Substitutions in a minibinder against a plant glutathione transferase

The target was a glutathione transferase from Mesangiospermae.

Target sequence: MSSYVAEKFKGSNGCDLLRTQNLKEAALVKTWMEVESQQFSPAISPIFYQLYIEPMRGGSPNQAIIDENSEKLGKVLDVYEKKLSSSKYLAGDFYSLADLHHLPYIYYLMKTPSAKLINERPHVKAWWEDISSRPAFTKVVPGLTLGEK

Starting binder sequence: DEEEEEEQLEMLIFALVFLRKISKYFFTKEELKNFFRRLFRRLSKESPSEFGEAFREEYRFLMRDHFGR

Computed backbone of the complex, before any changes:
């Protein structure tokens, strides 16, 4: 869905989040989107569920699930830390859909003690601060709620 | 202008990614299917400069339908 919209309506000035005009860059974007879907999301989503969804449904967070997935997420972020030490963004020195796909889960993670997983890795931390400062993110995120208030 | 339209497109793309990752915990498959059907019908009629508002309006309907009217 997001890839279809990005390709269909891409602009000339950087709204080409798939980098379709450069085969190497497009392949790197797809590679890092696959890393996000197969490694990053499966590690962070159980932490999100325990910290946000479980309490909203009347339960209590299961710390064992949080600890186990924090270890998995830490290993994924170690790979990111190494990559981001030599690249401004995941797929290269350009913002892409691969970076954008990380915004939802990290946004919520940073409001919890698990923010340490990001903050203790200097290049991951700088990357998060950069991508989360984009106007498109900051203008949309206040209107998206989990049903509270 | 083209820069504003590009920001609106990025806003829409982020919102769609958010729905897929986060909102799945709150809405049924049918609710999300209906939301995407309505949204893309509007996107086919509206210019890119209106995409952010189209999303916000349809999202408000989705929230009202699910959490109470």
């Amino acid at each position: 869905m997001s890839s279809y919209v990005a390709e269909k309506f891409k602009g000339s000035n950087g709204c080409d989040l798939l980098r379709t005009q450069n085969l190497k860059e497009a392949a790197l974007v797809k590679t890092w989107m696959e890393v996000e879907s197969q490694q990053f999301s499966p590690a962070i989503s159980p932490i999100f569920y325990q910290l946000y969804i479980e309490p909203m449904r009347g339960g209590s967070p299961n710390q064992a699930i949080i600890d186990e997935n924090s270890e998995k997420l830490g290993k994924v972020l170690d790979v990111y830390e190494k990559k981001l030490s030599s690249s401004k963004y995941l797929a290269g020195d350009f913002y892409s859909l691969a970076d954008l796909h990380h915004l939802p889960y990290i946004y919520y993670l940073m409001k919890t003690p698990s923010a340490k997983l990001i903050n203790e890795r200097p290049h991951v931390k700088a990357w998060w601060e950069d991508i989360s400062s984009r106007p498109a993110f900051t203008k949309v995120v206040p209107g998206l709620t989990l049903g509270e208030k | 202008d083209e820069e504003e339209e590009e920001e609106q497109l990025e806003m829409l793309i982020f919102a769609l990614v958010f729905l897929r990752k986060i909102s799945k915990y709150f809405f049924t498959k049918e609710e999300l299917k209906n939301f995407f059907r309505r949204l893309f019908r509007r996107l086919s009629k509206e210019s890119p400069s209106e995409f952010g508002e189209a999303f916000r309006e349809e999202y408000r309907f989705l929230m009202r339908d699910h959490f109470g009217r």

Nothing was measured in a laboratory: every structure was predicted, and every effect was judged by computation.

Mutant 1. R42->Q, in the binder's second helix, gave a far better predicted binder than the starting sequence. The arginine had made no lasting contact, whereas the glutamine lay against target V140 and P142. A shorter, neutral side chain may have suited this nonpolar patch, which lies near the positive target K139. Elsewhere, binder L12 gained contact with target V5 and F9, while binder F14 lost target P104. This mutant became the parent sequence.

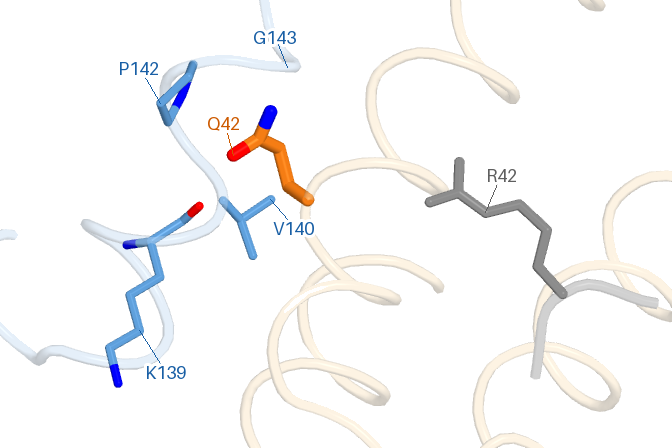
R42->Q, with the old binder laid onto the new pose, near target K139, V140, P142 and G143; in close-ups the old side chain is gray, the new one orange and the target blue. Dashes in these pictures mark polar contacts in a single prediction; the description keeps to bonds found in a majority of the models.

Mutant 2. With F35->G and Q42->F, the design scored far below the parent sequence. Binder F35 had covered target L144 and L146, and the glycine only grazed target T145. The new ring at position 42 met target K139 and V140 but gave up P142. Glycine removes a hydrophobic contact and tends to destabilize helices, making it a plausible cause, but neither substitution was tested alone.

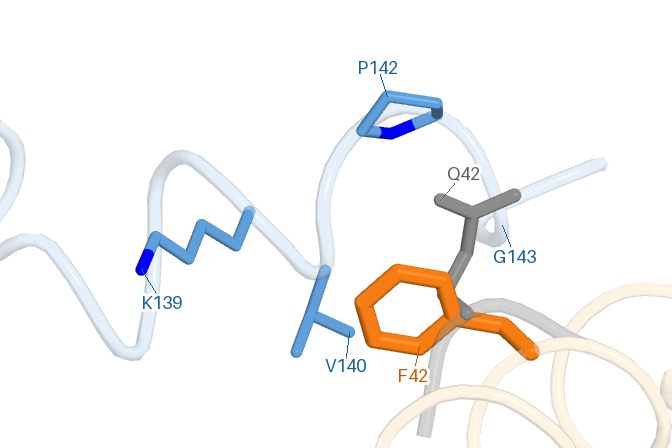
Q42->F beside target K139, V140, P142 and G143.

Mutant 3. L9->R, in the first helix, left predicted binding about the same. The leucine had rested on target F9. The arginine kept that contact, hydrogen-bonded to the same residue's backbone and reached target K10 and G11. Its long aliphatic stem probably stood in for leucine, but the extra contacts brought no advantage, and L9 stayed.

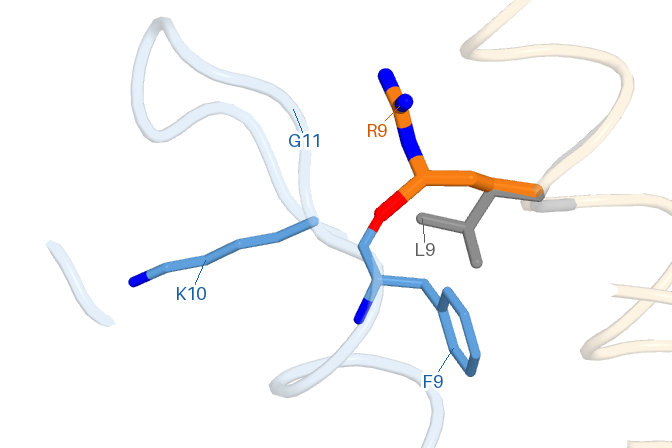
L9->R beside target F9, K10 and G11.

Mutant 4. The pair F18->S and E30->R outperformed the parent sequence in silico. Binder F18, in the first helix, had pressed against target L103, P104, F137 and L144, while the serine only brushed P104 and L144. Binder F14 regained target P104, and binder K21 shifted from target P104 to Y105. Removing a bulky ring may have let the helix settle more comfortably. Position 30 had no stable target contact with either residue, but the charge reversal could still have contributed. Both substitutions entered the parent sequence, joining Q42.

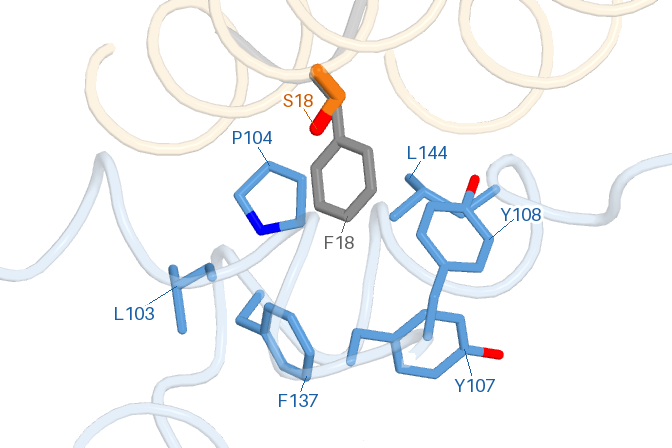
F18->S among target L103, P104, Y107, Y108, F137 and L144.

Mutant 5. L39->W made a poorer predicted binder. In the second helix, the leucine had sat against target G143, and the tryptophan extended to target V140 and L144 as well. Meanwhile, binder E46 lost its salt bridge to target K139, and binder M11 lost contact with that lysine. The large ring may have pushed the neighboring interface out of place, so L39 was retained.

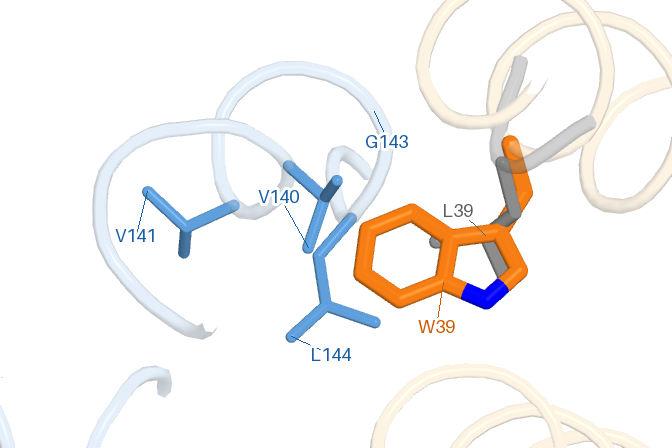
L39->W beside target V140, V141, G143 and L144.

Mutant 6. The design carrying M11->F scored below the parent sequence. The methionine, in the first helix, had fitted against target A136, K139 and V140. Phenylalanine kept these partners and added target P135, but binder E7 lost target A136. A flexible chain probably followed this surface better than a rigid ring, and M11 stayed.

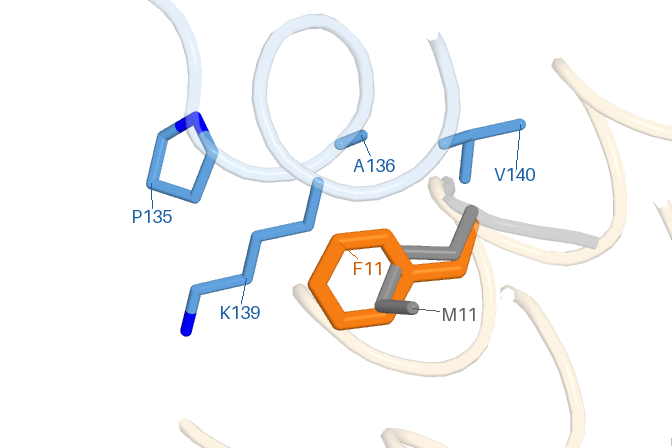
M11->F beside target P135, A136, K139 and V140.

Mutant 7. Together, K24->L and L39->F underperformed in silico by a wide margin. Binder K24 had only skimmed target Y105, and its replacement made no lasting contact. Like the earlier tryptophan, F39 spread from target G143 onto V140 and L144, and again the salt bridge from binder E46 to target K139 disappeared. Binder R38 also lost its hydrogen bond to the backbone of target T145. The repetition suggested that aromatic rings crowd position 39, although K24->L may have added to the decline.

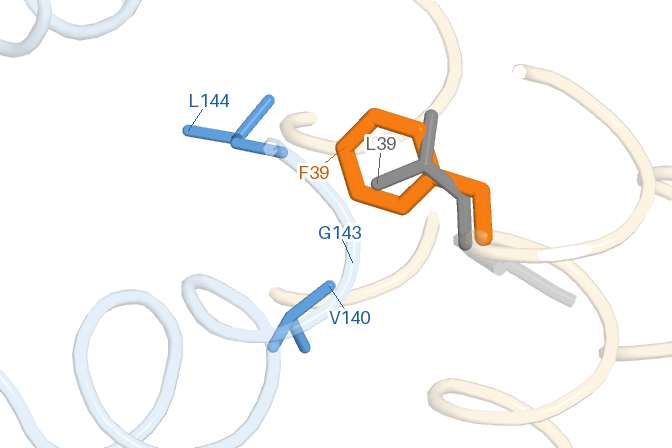
L39->F beside target V140, G143 and L144.

Mutant 8. F51->Y, in the third helix, scored level with the parent sequence. Either ring lay against target F9. The added hydroxyl formed no new bond with the target, so the two residues appeared to do the same job, and F51 remained.

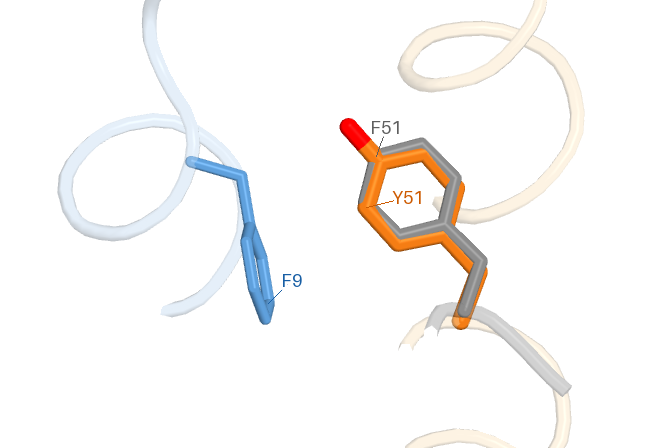
F51->Y beside target F9.

Mutant 9. Combining L9->R with I22->M produced neither a better nor a poorer predicted binder. The arginine again bonded to the backbone of target F9, trading contact with target C15 for K10. At the far end of the first helix, binder I22 had met target F48 and Y108, and methionine kept both while adding Y105. These aromatic residues seemed to accept either aliphatic side chain. Neither substitution was kept.

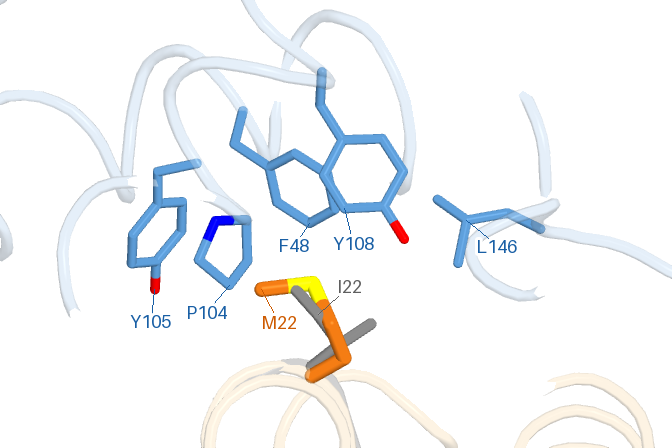
I22->M among target F48, P104, Y105, Y108 and L146.

Mutant 10. F27->G with F51->Y performed much like the parent sequence in silico. Binder F27, in the loop after the first helix, had leaned on target R57, which the glycine scarcely reached. Binder E31 picked up target M56, and Y51 again lay against target F9. The loop's ring seemed dispensable in this combination, but the parent sequence stood.

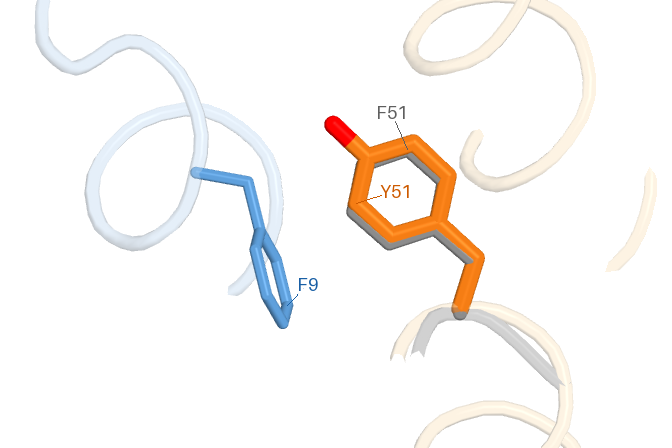
F51->Y next to target F9.

Mutant 11. D65->L had no appreciable effect on predicted binding. Neither residue at this third-helix position held a contact with the target. Exchanging a charge for a hydrophobic group therefore offered the interface nothing evident, and D65 stayed.

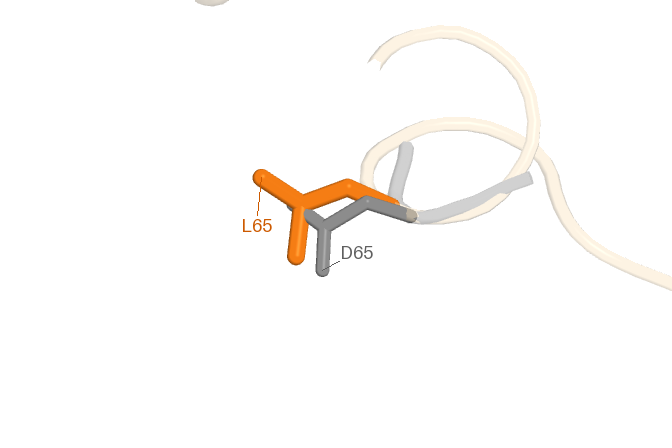
D65->L, with no target residue close enough to be drawn.

Mutant 12. The F36->Y design scored on a par with the parent sequence. Unlike its neighbor F35, this second-helix residue did not engage the target, either as phenylalanine or as tyrosine. The hydroxyl was apparently tolerated but was not carried forward.

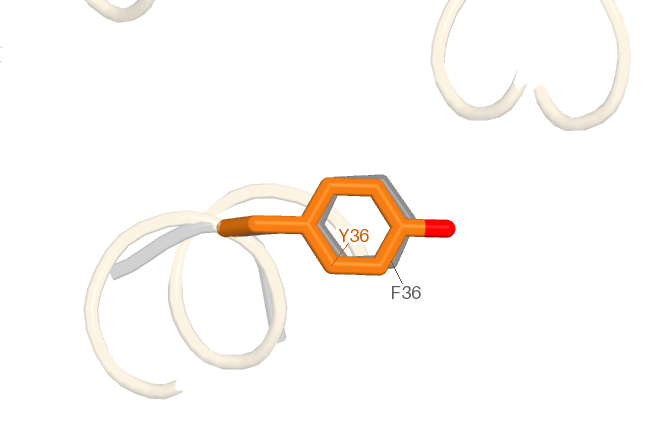
F36->Y, with no target residue near enough to be shown.

Mutant 13. E2->D and F14->Q yielded a much poorer predicted binder. Position 2 went from no stable contact to a faint one with target N13. Binder F14, in the middle of the first helix, had filled a hydrophobic site formed by target L100, L103, P104, F137, V140 and L144. Glutamine lost P104 and L144 and placed a polar amide among the rest. Binder F35 also lost target L146, and binder Q42 lost target V140. Removing the ring was the likelier cause, though it was not tested separately.

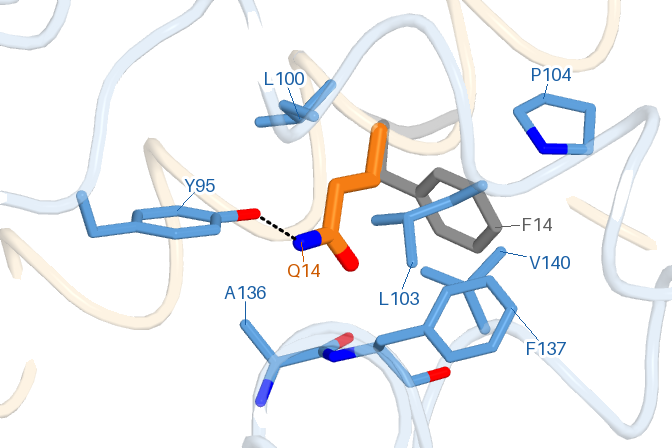
F14->Q among target Y95, L100, L103, P104, A136, F137 and V140.

Mutant 14. On its own, R20->N scored far below the parent sequence. The arginine, in the first helix, had made only marginal contact with target M1, and the asparagine held none. The contacts did not explain so large a drop. Asparagine's low helix propensity or the loss of positive charge might have mattered, and R20 was retained.

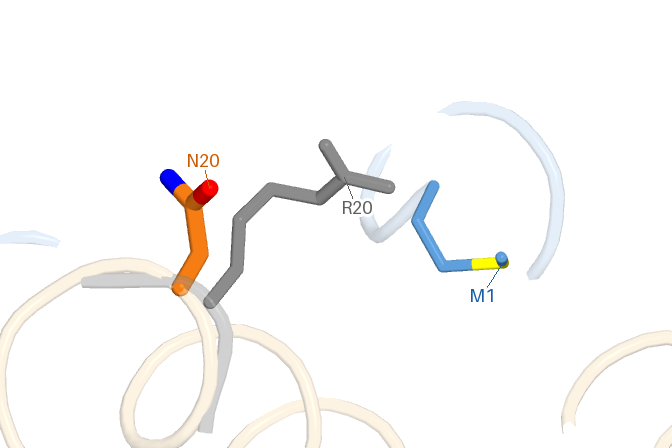
R20->N near target M1.

Mutant 15. With E58->R, predicted binding was essentially unchanged. Both side chains lay against target M1 from the third helix. That contact probably relied on their aliphatic stems more than on their charge, and E58 stayed.

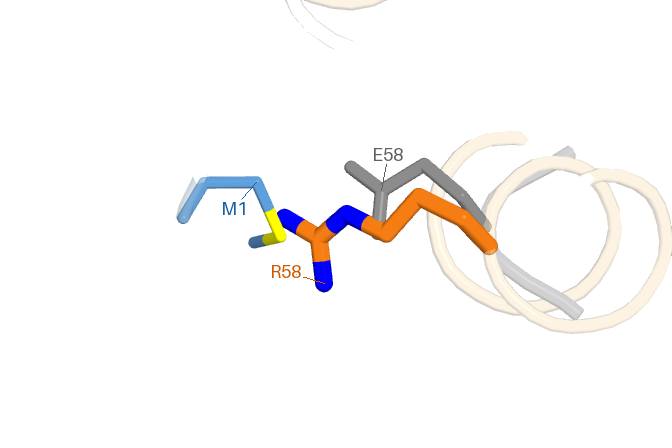
E58->R beside target M1.

Mutant 16. E50->K plus E57->R, both in the third helix, scored neither above nor below the parent sequence. Position 50 just grazed target F9 before and after. Binder E57 had no lasting partner, and its replacement brought a positive charge near target K8. Any repulsion was perhaps softened by solvent at this edge of the interface. Both glutamates remained.

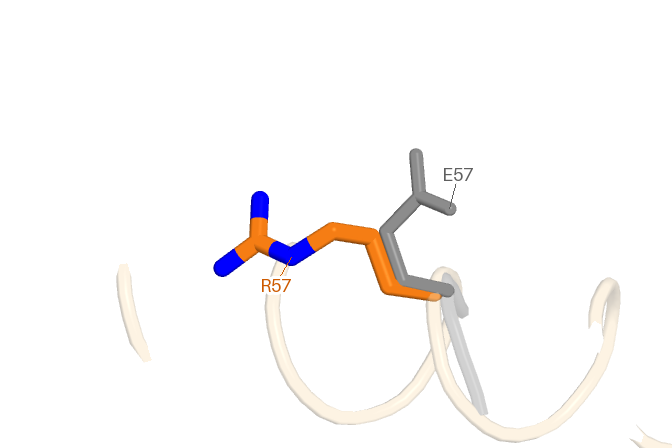
E57->R, with no target residue close enough to be drawn.

Mutant 17. Pairing L9->R with E57->R gave a comparable predicted binder. Binder R9 once more exchanged target C15 for K10 and hydrogen-bonded to the backbone of target F9, while binder R57 again approached the like-charged target K8. As in the earlier mutants containing them, these arginines brought no net benefit, and neither was adopted.

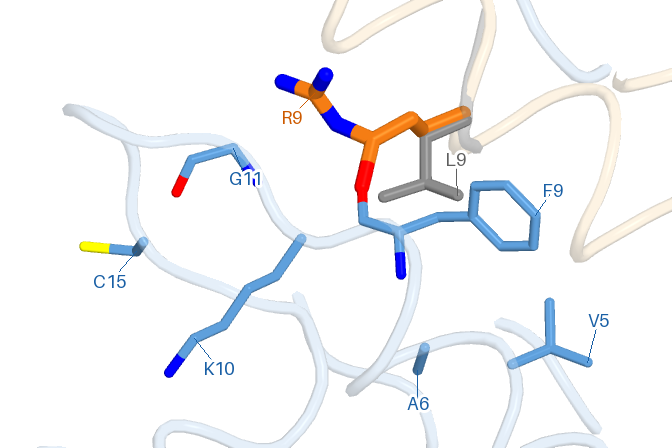
L9->R among target V5, A6, F9, K10, G11 and C15.

Mutant 18. E6->D with E31->A matched the parent sequence in silico, or nearly so. Near the start of the first helix, the aspartate kept the glutamate's contacts with target G14 and C15 and added a hydrogen bond to target S12. In the second helix, alanine abolished the salt bridge from binder E31 to target R57. The effects may have canceled, or both may have been small. The parent sequence was unchanged.

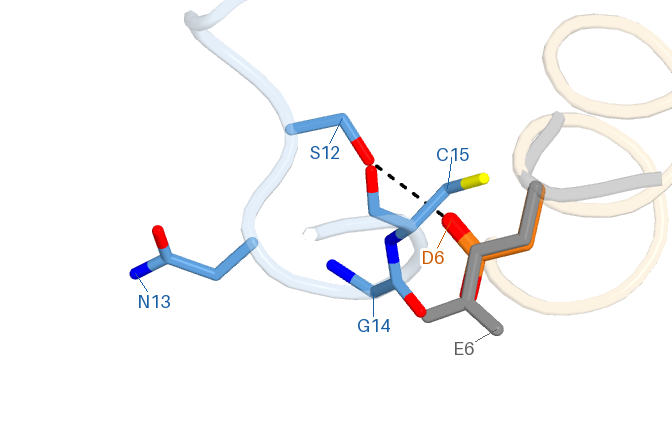
E6->D beside target S12, N13, G14 and C15.

The best design overall was mutant 4, carrying F18->S, E30->R and R42->Q. It was a far better predicted binder than the starting sequence, and its interface was modelled with confidence.

Final binder sequence: DEEEEEEQLEMLIFALVSLRKISKYFFTKRELKNFFRRLFRQLSKESPSEFGEAFREEYRFLMRDHFGR

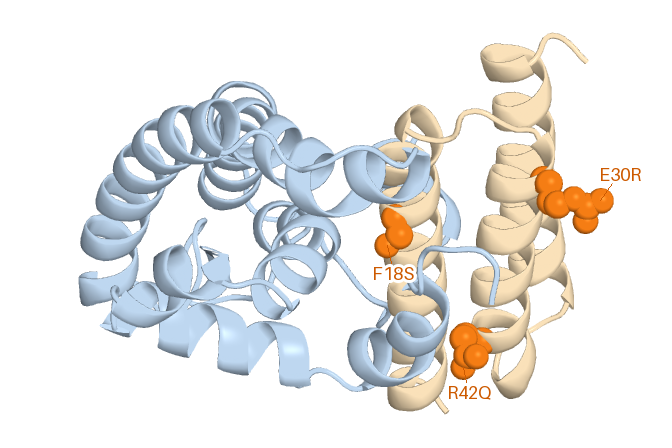
The whole final complex, with the target pale blue, the binder pale orange and the side chains that differ from the start as orange spheres.

Against this target, the predictions favored a hydrophobic face on the first helix. Binder F14 occupied the site around target L100, L103, P104, F137 and V140, flanked by I13, V17 and a flexible M11. Binder L12 and L16 covered target V5, while I22 and Y25 met the aromatic patch around target F48. Salt bridges bordered this face, from binder E7 and E46 to target K139, from E10 to target R134 and from K21 to target E36. Many of these positions were never varied, so their roles rest on the modelled structure alone.

Along target residues 140 to 146, the predictions favored neutral glutamine over arginine at binder position 42, leucine at 39 and probably a large hydrophobic residue at 35. They also favored a small serine at 18 together with arginine at 30, and arginine over asparagine at 20. They disfavored aromatic rings at 11 and 39, and combinations that stripped the ring from 14 or 35. Substitutions at position 9 and in the third helix made little difference. Additional contacts alone did not make a better predicted binder; side chains that fitted without displacing their neighbors appeared to matter more.